# Mutating a minibinder against a sigma-70 family sigma factor

The starting design was a helical minibinder of 92 residues, modelled against a sigma-70 family RNA polymerase sigma factor from Mycoplasmatota, possibly a single domain of it. All structures and outcomes here were computed, and none was measured.

Target: METLEERNEIIALYEKYGDLLAQSQKQALHLHLIEDLSYSEIGEELAMTRSGAYDAVKKAKLKLKDISKKINNN

Starting design: MKKKKKLFILTVLSAFNHFRRSIKRDAKDKKQRKKILKEMREYLEELKSKSSEGNIEFVVKALKKLIIKLKKGPDEALELIDEVIKELRKLQ

The two are predicted to dock like this:
Amino acid sequence: METLEERNEIIALYEKYGDLLAQSQKQALHLHLIEDLSYSEIGEELAMTRSGAYDAVKKAKLKLKDISKKINNN
Amino acid sequence: MKKKKKLFILTVLSAFNHFRRSIKRDAKDKKQRKKILKEMREYLEELKSKSSEGNIEFVVKALKKLIIKLKKGPDEALELIDEVIKELRKLQ
């Protein structure tokens, strides 16, 4: 698991921009980041594979960082 | 301020869910229990360095109780942390 500081940085982006994510990515990130589910548990919850859950979480984090960068850059 | 309160609650839920998983998985082992306690104490100090307003005070009190119970073993700590997480979800 990331450090508390690293996790909290992503939580801030999630709180601010989470509604801009695709629904499956938003759901996967919430379960991982807030509820602390493993990728297998996320996959079971969202009816996807473990690797699909990992990919969804990874893409959600990257998307939030990209959104933040674009909004903060002119 | 409502937005700042929501962010705070989300960070606390994330931390407490992490502690619950760690306790469930590892806290029977004394060495692992000590690692979990260290992480919880570091988090407690971070919270205490912030404002002592309402929600922070509740969380600090809950975390202090959790540390005391976890020193004795995982069972009572798990009962307490389940209750605290339930209450925190109501604040979401």
């Amino acid at each position: 698991m990331e450090t508390l500081e690293e996790r909290n940085e992503i939580i801030a982006l999630y709180e601010k921009y989470g509604d801009l994510l695709a629904q499956s990515q938003k759901q996967a990130l919430h379960l991982h980041l807030i509820e602390d589910l493993s990728y297998s548990e996320i996959g079971e919850e969202l009816a996807m594979t473990r690797s699909g859950a990992y990919d969804a979480v990874k893409k959600a984090k990257l998307k939030l960082k990209d959104i933040s960068k674009k909004i903060n850059n002119n | 301020m409502k937005k700042k309160k929501k962010l705070f609650i989300l960070t606390v839920l994330s931390a407490f869910n992490h502690f619950r998983r760690s306790i469930k998985r590892d806290a029977k082992d004394k060495k692992q229990r000590k690692k979990i306690l260290k992480e919880m104490r570091e988090y407690l100090e971070e919270l205490k360095s912030k404002s002592s307003e309402g929600n922070i005070e509740f969380v600090v009190k809950a975390l202090k109780k959790l540390i005391i119970k976890l020193k004795k073993g995982p069972d009572e700590a798990l009962e307490l942390i389940d209750e605290v997480i339930k209450e925190l979800r109501k604040l979401q």

The binder's helix 1 made most of the interface. Its leucines covered the target's I11, A12, E15 and I34, while its S14, N17 and R21 hydrogen-bonded to the target backbone at L33, I34 and D36. Helices 2 and 4 contributed Y43 and R89. Mutated residues below are always the binder's, and their contact partners the target's.

## Round 1: K3→V and S14→D

On helix 1, K3 grazed the target's E15, and S14 hydrogen-bonded to R7 and the L33 backbone. The pair brought a large predicted loss, leaving the starting design as the running best. No reliable binding mode emerged. Aspartate might suit R7, but it probably could not replace serine's hydroxyl as a donor to the backbone.

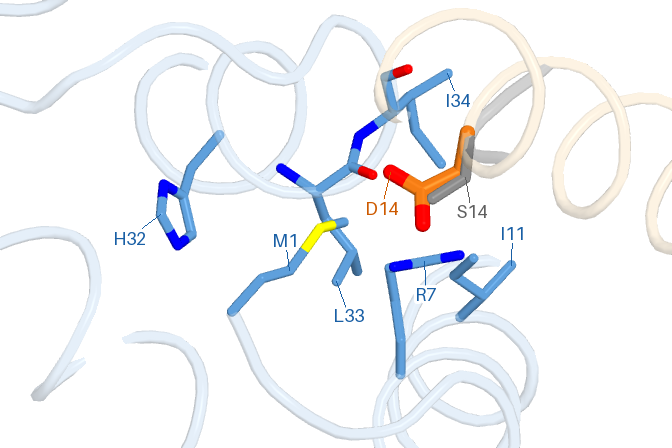
S14→D, overlaid on the earlier pose near target R7, L33 and I34, with the old side chain gray, the new one orange and target residues blue. Throughout, dashed lines are the polar contacts of just the one model drawn; the text goes by what most predictions agree on, which may be fewer bonds.

## Round 2: T11→Q and Y43→F

T11, on helix 1, rested against the target's N8 and I11, and Y43 against L4. The prediction was essentially unchanged, and neither mutation was kept. Q11 added a hydrogen bond to the N8 backbone, while F43 only brushed L4. Binder F19 picked up L4 and binder L10 let go of I11, so these shifts may have cancelled.

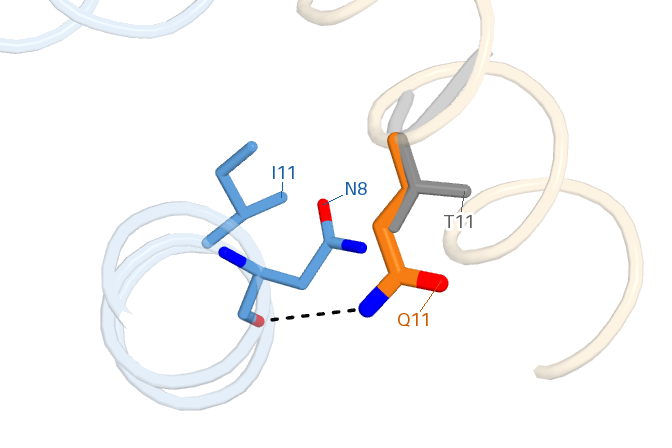
T11→Q beside target N8 and I11.

## Round 3: K3→A and H18→Q

K3 lay at the fringe of the target's E15, and H18, further along helix 1, leaned on M1. A predicted gain made this variant the running best. A3 remained marginal, but Q18 now lay against R7 and D36. A neutral amide plausibly suits a spot between opposite charges, though the two mutations shared the credit.

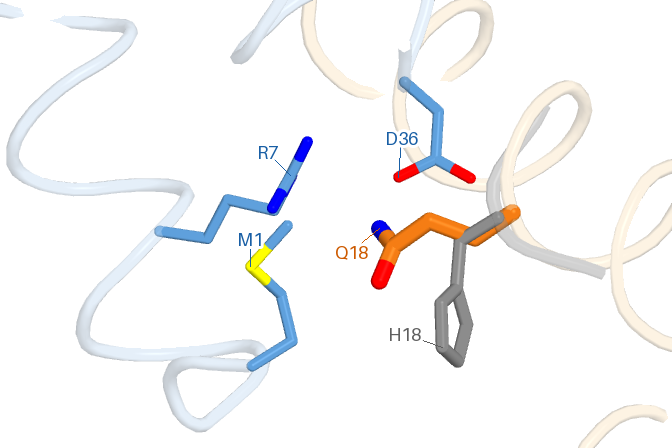
H18→Q with target M1, R7 and D36.

## Round 4: R21→V and E46→K

R21, on helix 1, formed salt bridges with the target's D36 and E41 and hydrogen-bonded to the D36 backbone. E46, on helix 2, skimmed L4. The predicted loss was large, and the variant was dropped. The complex had no dependable arrangement, probably because valine offered neither charge nor reach to this acidic patch.

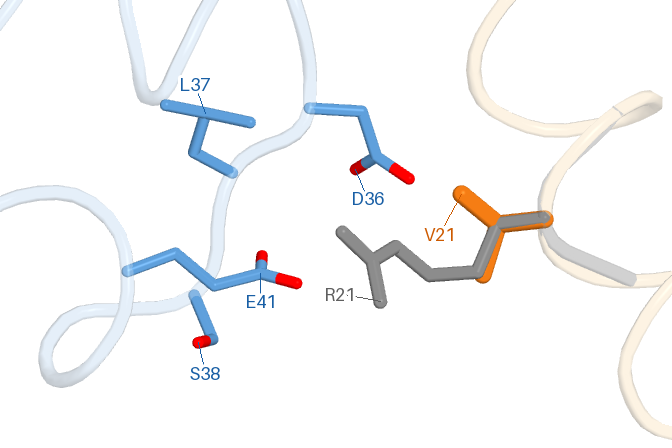
R21→V, overlaid on the earlier pose by target D36, L37, S38 and E41.

## Round 5: R21→W and E46→L

These mutations replaced the same arginine at the target's D36 and E41, and the same glutamate near L4. Another large predicted loss left the running best in place. Again the binder could not be placed with confidence, suggesting that bulk was no substitute for arginine's charge and hydrogen bonds.

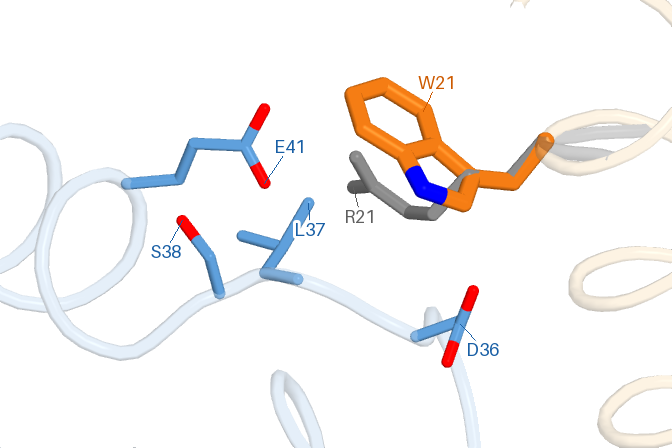
R21→W, overlaid on the earlier pose by target D36, L37, S38 and E41.

## Round 6: T11→Q and E46→I

T11 touched the target's N8 and I11, while E46 hardly reached L4. Together the mutations gave a predicted gain and joined A3 and Q18 in the running best. Q11 kept both contacts and, being longer, reached the N8 backbone with a hydrogen bond; I46 stayed peripheral. Since Q11 had brought no net change in round 2, that bond alone did not explain the gain.

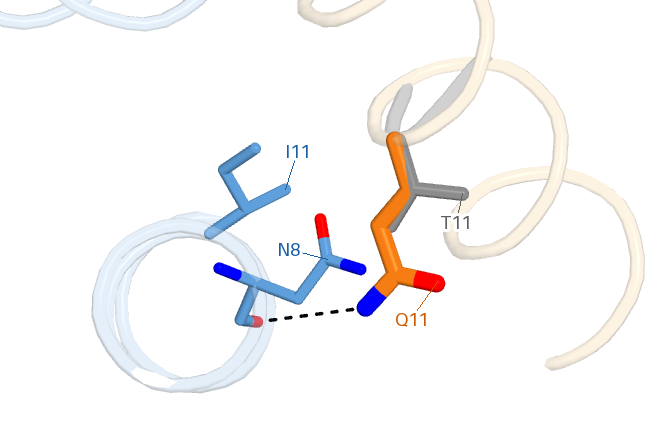
T11→Q against target N8 and I11.

## Round 7: L10→K and R21→T

In the running best, L10 on helix 1 nestled against the target's Y14, E15 and I34, and R21 bridged D36 and E41. The variant was discarded after a large predicted loss. K10 traded its packing for a salt bridge to E15, T21 managed only a hydrogen bond to D36, and binder L13 left I34. The new polar contacts apparently could not repay the lost packing and arginine bridges.

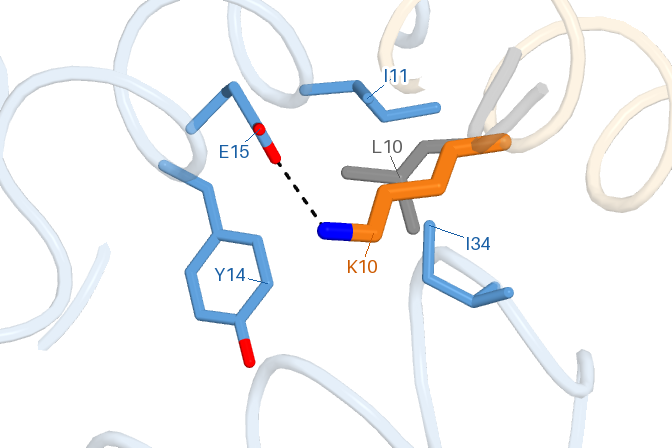
L10→K among target I11, Y14, E15 and I34.

## Round 8: K6→R and R89→E

K6, on helix 1, lay against the target's E15, and R89 formed a salt bridge with E35. Neither a gain nor a loss was predicted, so the running best stood. R6 added a salt bridge to E15, while E89 had no lasting partner. One bridge may have offset the other, or both may have mattered little.

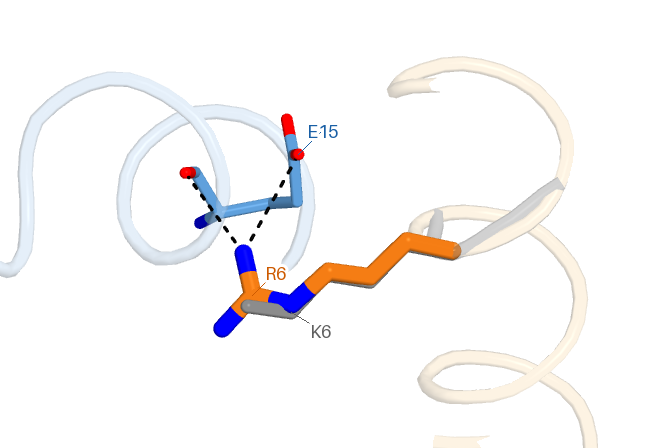
K6→R next to target E15.

## Round 9: K6→R and R89→P

The residues replaced were again those touching the target's E15 and E35. The prediction held level, and nothing was carried forward. R6 bridged to E15, and P89 made no consistent contact. That even helix-breaking proline was tolerated suggested this end of helix 4 was not essential, at least with R6 present.

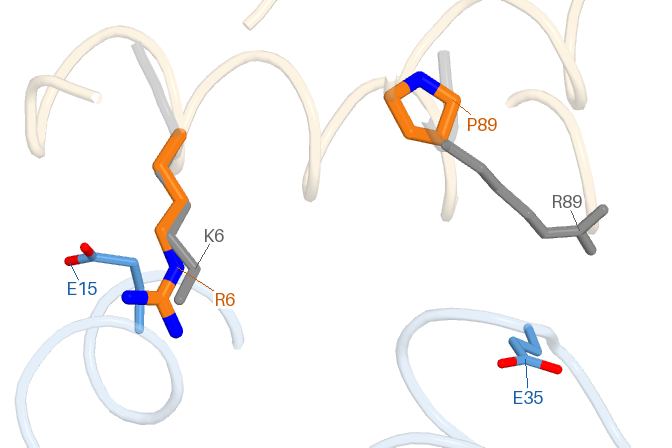
K6→R and R89→P with target E15 and E35.

## Round 10: L10→N and N17→S

L10 covered the target's Y14, E15 and I34. N17, also on helix 1, hydrogen-bonded to the I34 backbone and touched E35. This pair was rejected with a large predicted loss, and its placement was uncertain. Asparagine probably suited the largely nonpolar patch poorly, and serine may have been too short to reach the backbone.

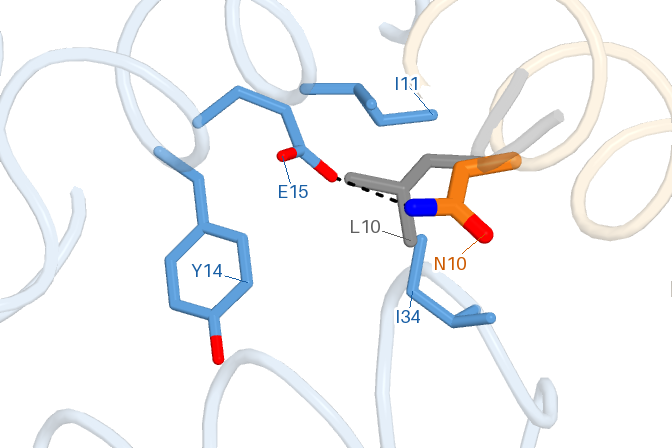
L10→N with target I11, Y14, E15 and I34.

## Round 11: A3→K and L10→M

A3, which sat at the edge of the target's E15, reverted to lysine, and methionine replaced the leucine against Y14, E15 and I34. A predicted loss followed, and neither was kept. K3 stayed marginal, while M10 held all of leucine's partners and added I11. The contacts did not explain the decline.

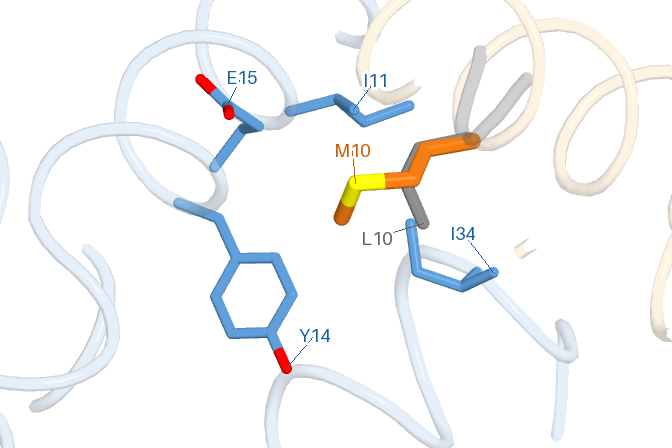
L10→M among target I11, Y14, E15 and I34.

## Round 12: Q18→E and R89→H

Q18 lay against the target's R7 and D36, and R89 paired with E35. The result was a large predicted loss, with the running best unchanged. E18 formed a salt bridge with R7 but no longer rested on D36, and H89 only grazed E35. Repulsion from D36 may have outweighed the new bridge.

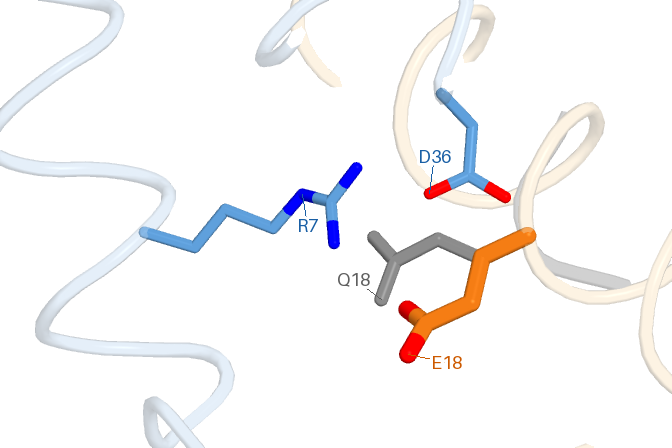
Q18→E with target R7 and D36.

## Round 13: L7→F and R21→K

L7, on helix 1, fitted against the target's I11, A12 and E15, while R21 held D36 and E41. A large predicted loss ruled the pair out. F7 lost E15, and K21 kept its D36 bonds but missed E41. Binder Q11 also lost I11 and the N8 backbone. The ring may have crowded its neighbour, and lysine's single amine seemed unable to span both acids.

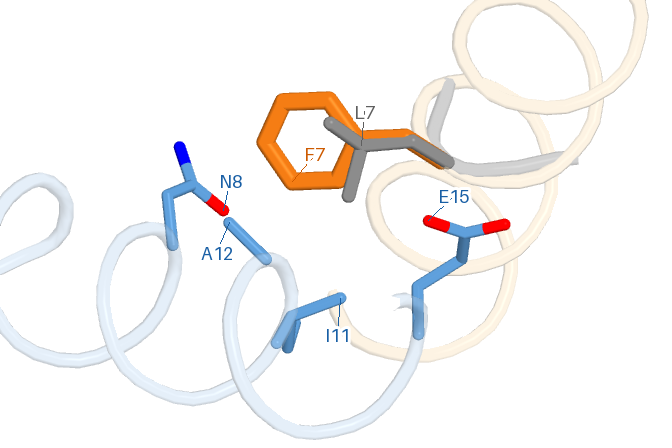
L7→F near target N8, I11, A12 and E15.

## Round 14: Q18→E and R89→K

Q18 touched the target's R7 and D36, and R89 bridged to E35. Here too the predicted loss was large and the variant was set aside. K89 preserved the bridge, whereas E18 made only glancing contact with R7 and D36. With round 12, this pointed to the negative charge at position 18 as the likelier cause.

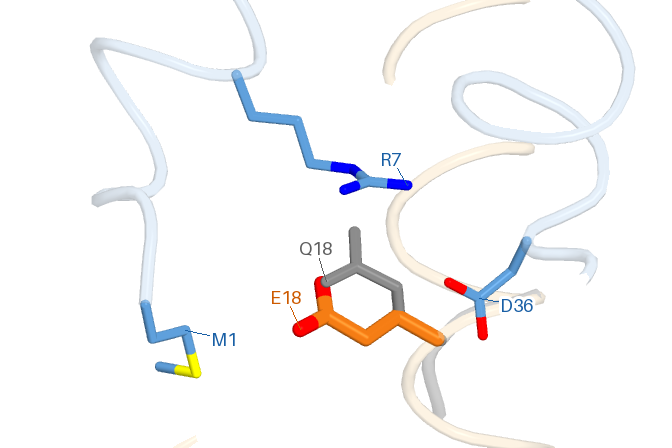
Q18→E with target M1, R7 and D36.

## Round 15: Q11→I and S14→N

Q11 touched the target's N8 and I11 and bonded to the N8 backbone; S14 bonded to R7 and the L33 backbone. The running best stayed, as the pair produced a large predicted loss. Isoleucine kept the packing without the hydrogen bond. N14 held L33 and touched I11 but lost R7, and binder Y43 left L4. Position 14 may have had room only for a small side chain.

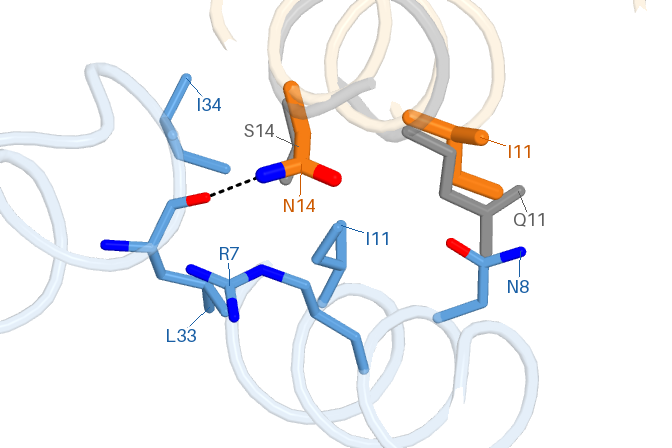
S14→N and Q11→I with target R7, N8, I11, L33 and I34.

## Round 16: L10→M and R89→A

L10 sat against the target's Y14, E15 and I34, and R89 paired with E35. The variant showed a predicted loss and was not retained. M10 again added I11, while A89 had no stable contact. Methionine was common to this loss and that of round 11, perhaps because its flexible chain cost more to fix in place than leucine's.

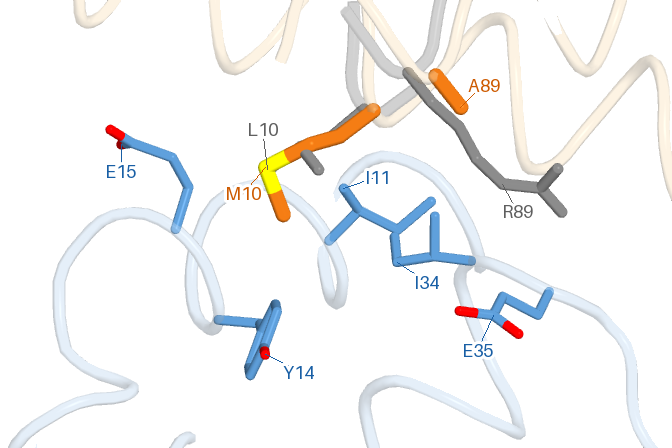
L10→M and R89→A with target I11, Y14, E15, I34 and E35.

## Round 17: S14→D and R21→H

S14 bonded to the target's R7 and L33, and R21 to D36 and E41. Replacing both led to a large predicted loss, and the variant was dropped. No trustworthy pose remained. Aspartate probably forfeited the backbone bond, and histidine, short and mostly neutral, was unlikely to bridge the acids.

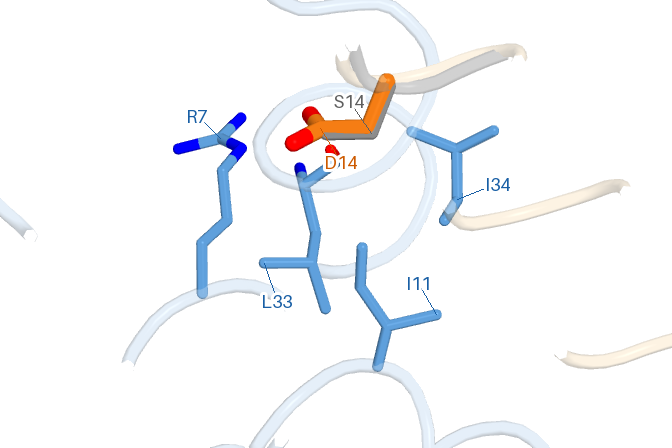
S14→D, overlaid on the earlier pose near target R7, I11, L33 and I34.

## Round 18: L7→F and L13→V

L7 contacted the target's I11, A12 and E15, and L13, also on helix 1, contacted I34. The predicted loss was large, so neither was adopted. V13 still reached I34, and binder L10 gained I11. As in round 13, F7 lost E15 and binder Q11 lost its backbone bond, this time bonding to the N8 side chain. The repeat suggested that the ring disturbed the local fit.

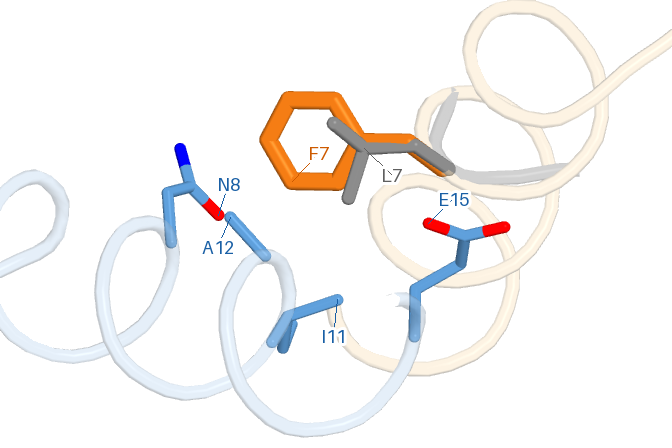
L7→F with target N8, I11, A12 and E15.

## The final design

The best design overall came from round 6. It carried K3→A, T11→Q, H18→Q and E46→I, a predicted gain over the start with a confidently modelled interface.

Final design: MKAKKKLFILQVLSAFNQFRRSIKRDAKDKKQRKKILKEMREYLEILKSKSSEGNIEFVVKALKKLIIKLKKGPDEALELIDEVIKELRKLQ

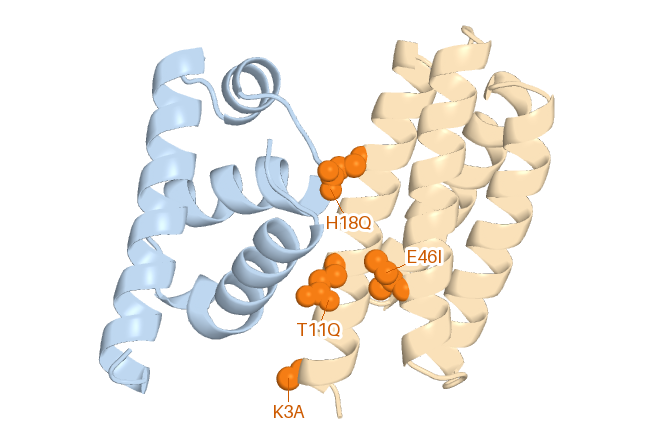
The final complex, with the target pale blue, the binder pale orange and side chains that differ from the start as orange spheres.

## What this target wants

Because mutations came in pairs, each preference is an inference. The predictions favor a binder helix with leucines at 7, 10 and 13 covering the target's I11, A12, Y14, E15 and I34. Alongside, they favor hydrogen bonds to the target backbone: glutamine at 11 to N8, a small serine at 14 to L33, and asparagine at 17 to I34. At the acidic end they favor neutral glutamine at 18 and arginine at 21, spanning the target's D36 and E41; every variant replacing that arginine suffered a large predicted loss.

Binder position 6 accepted lysine or arginine, and 89 appeared flexible when arginine occupied 6. The predictions argue against an aromatic ring at 7, polar residues or methionine at 10, aspartate or asparagine at 14, and glutamate at 18, even where the substitution adds a contact.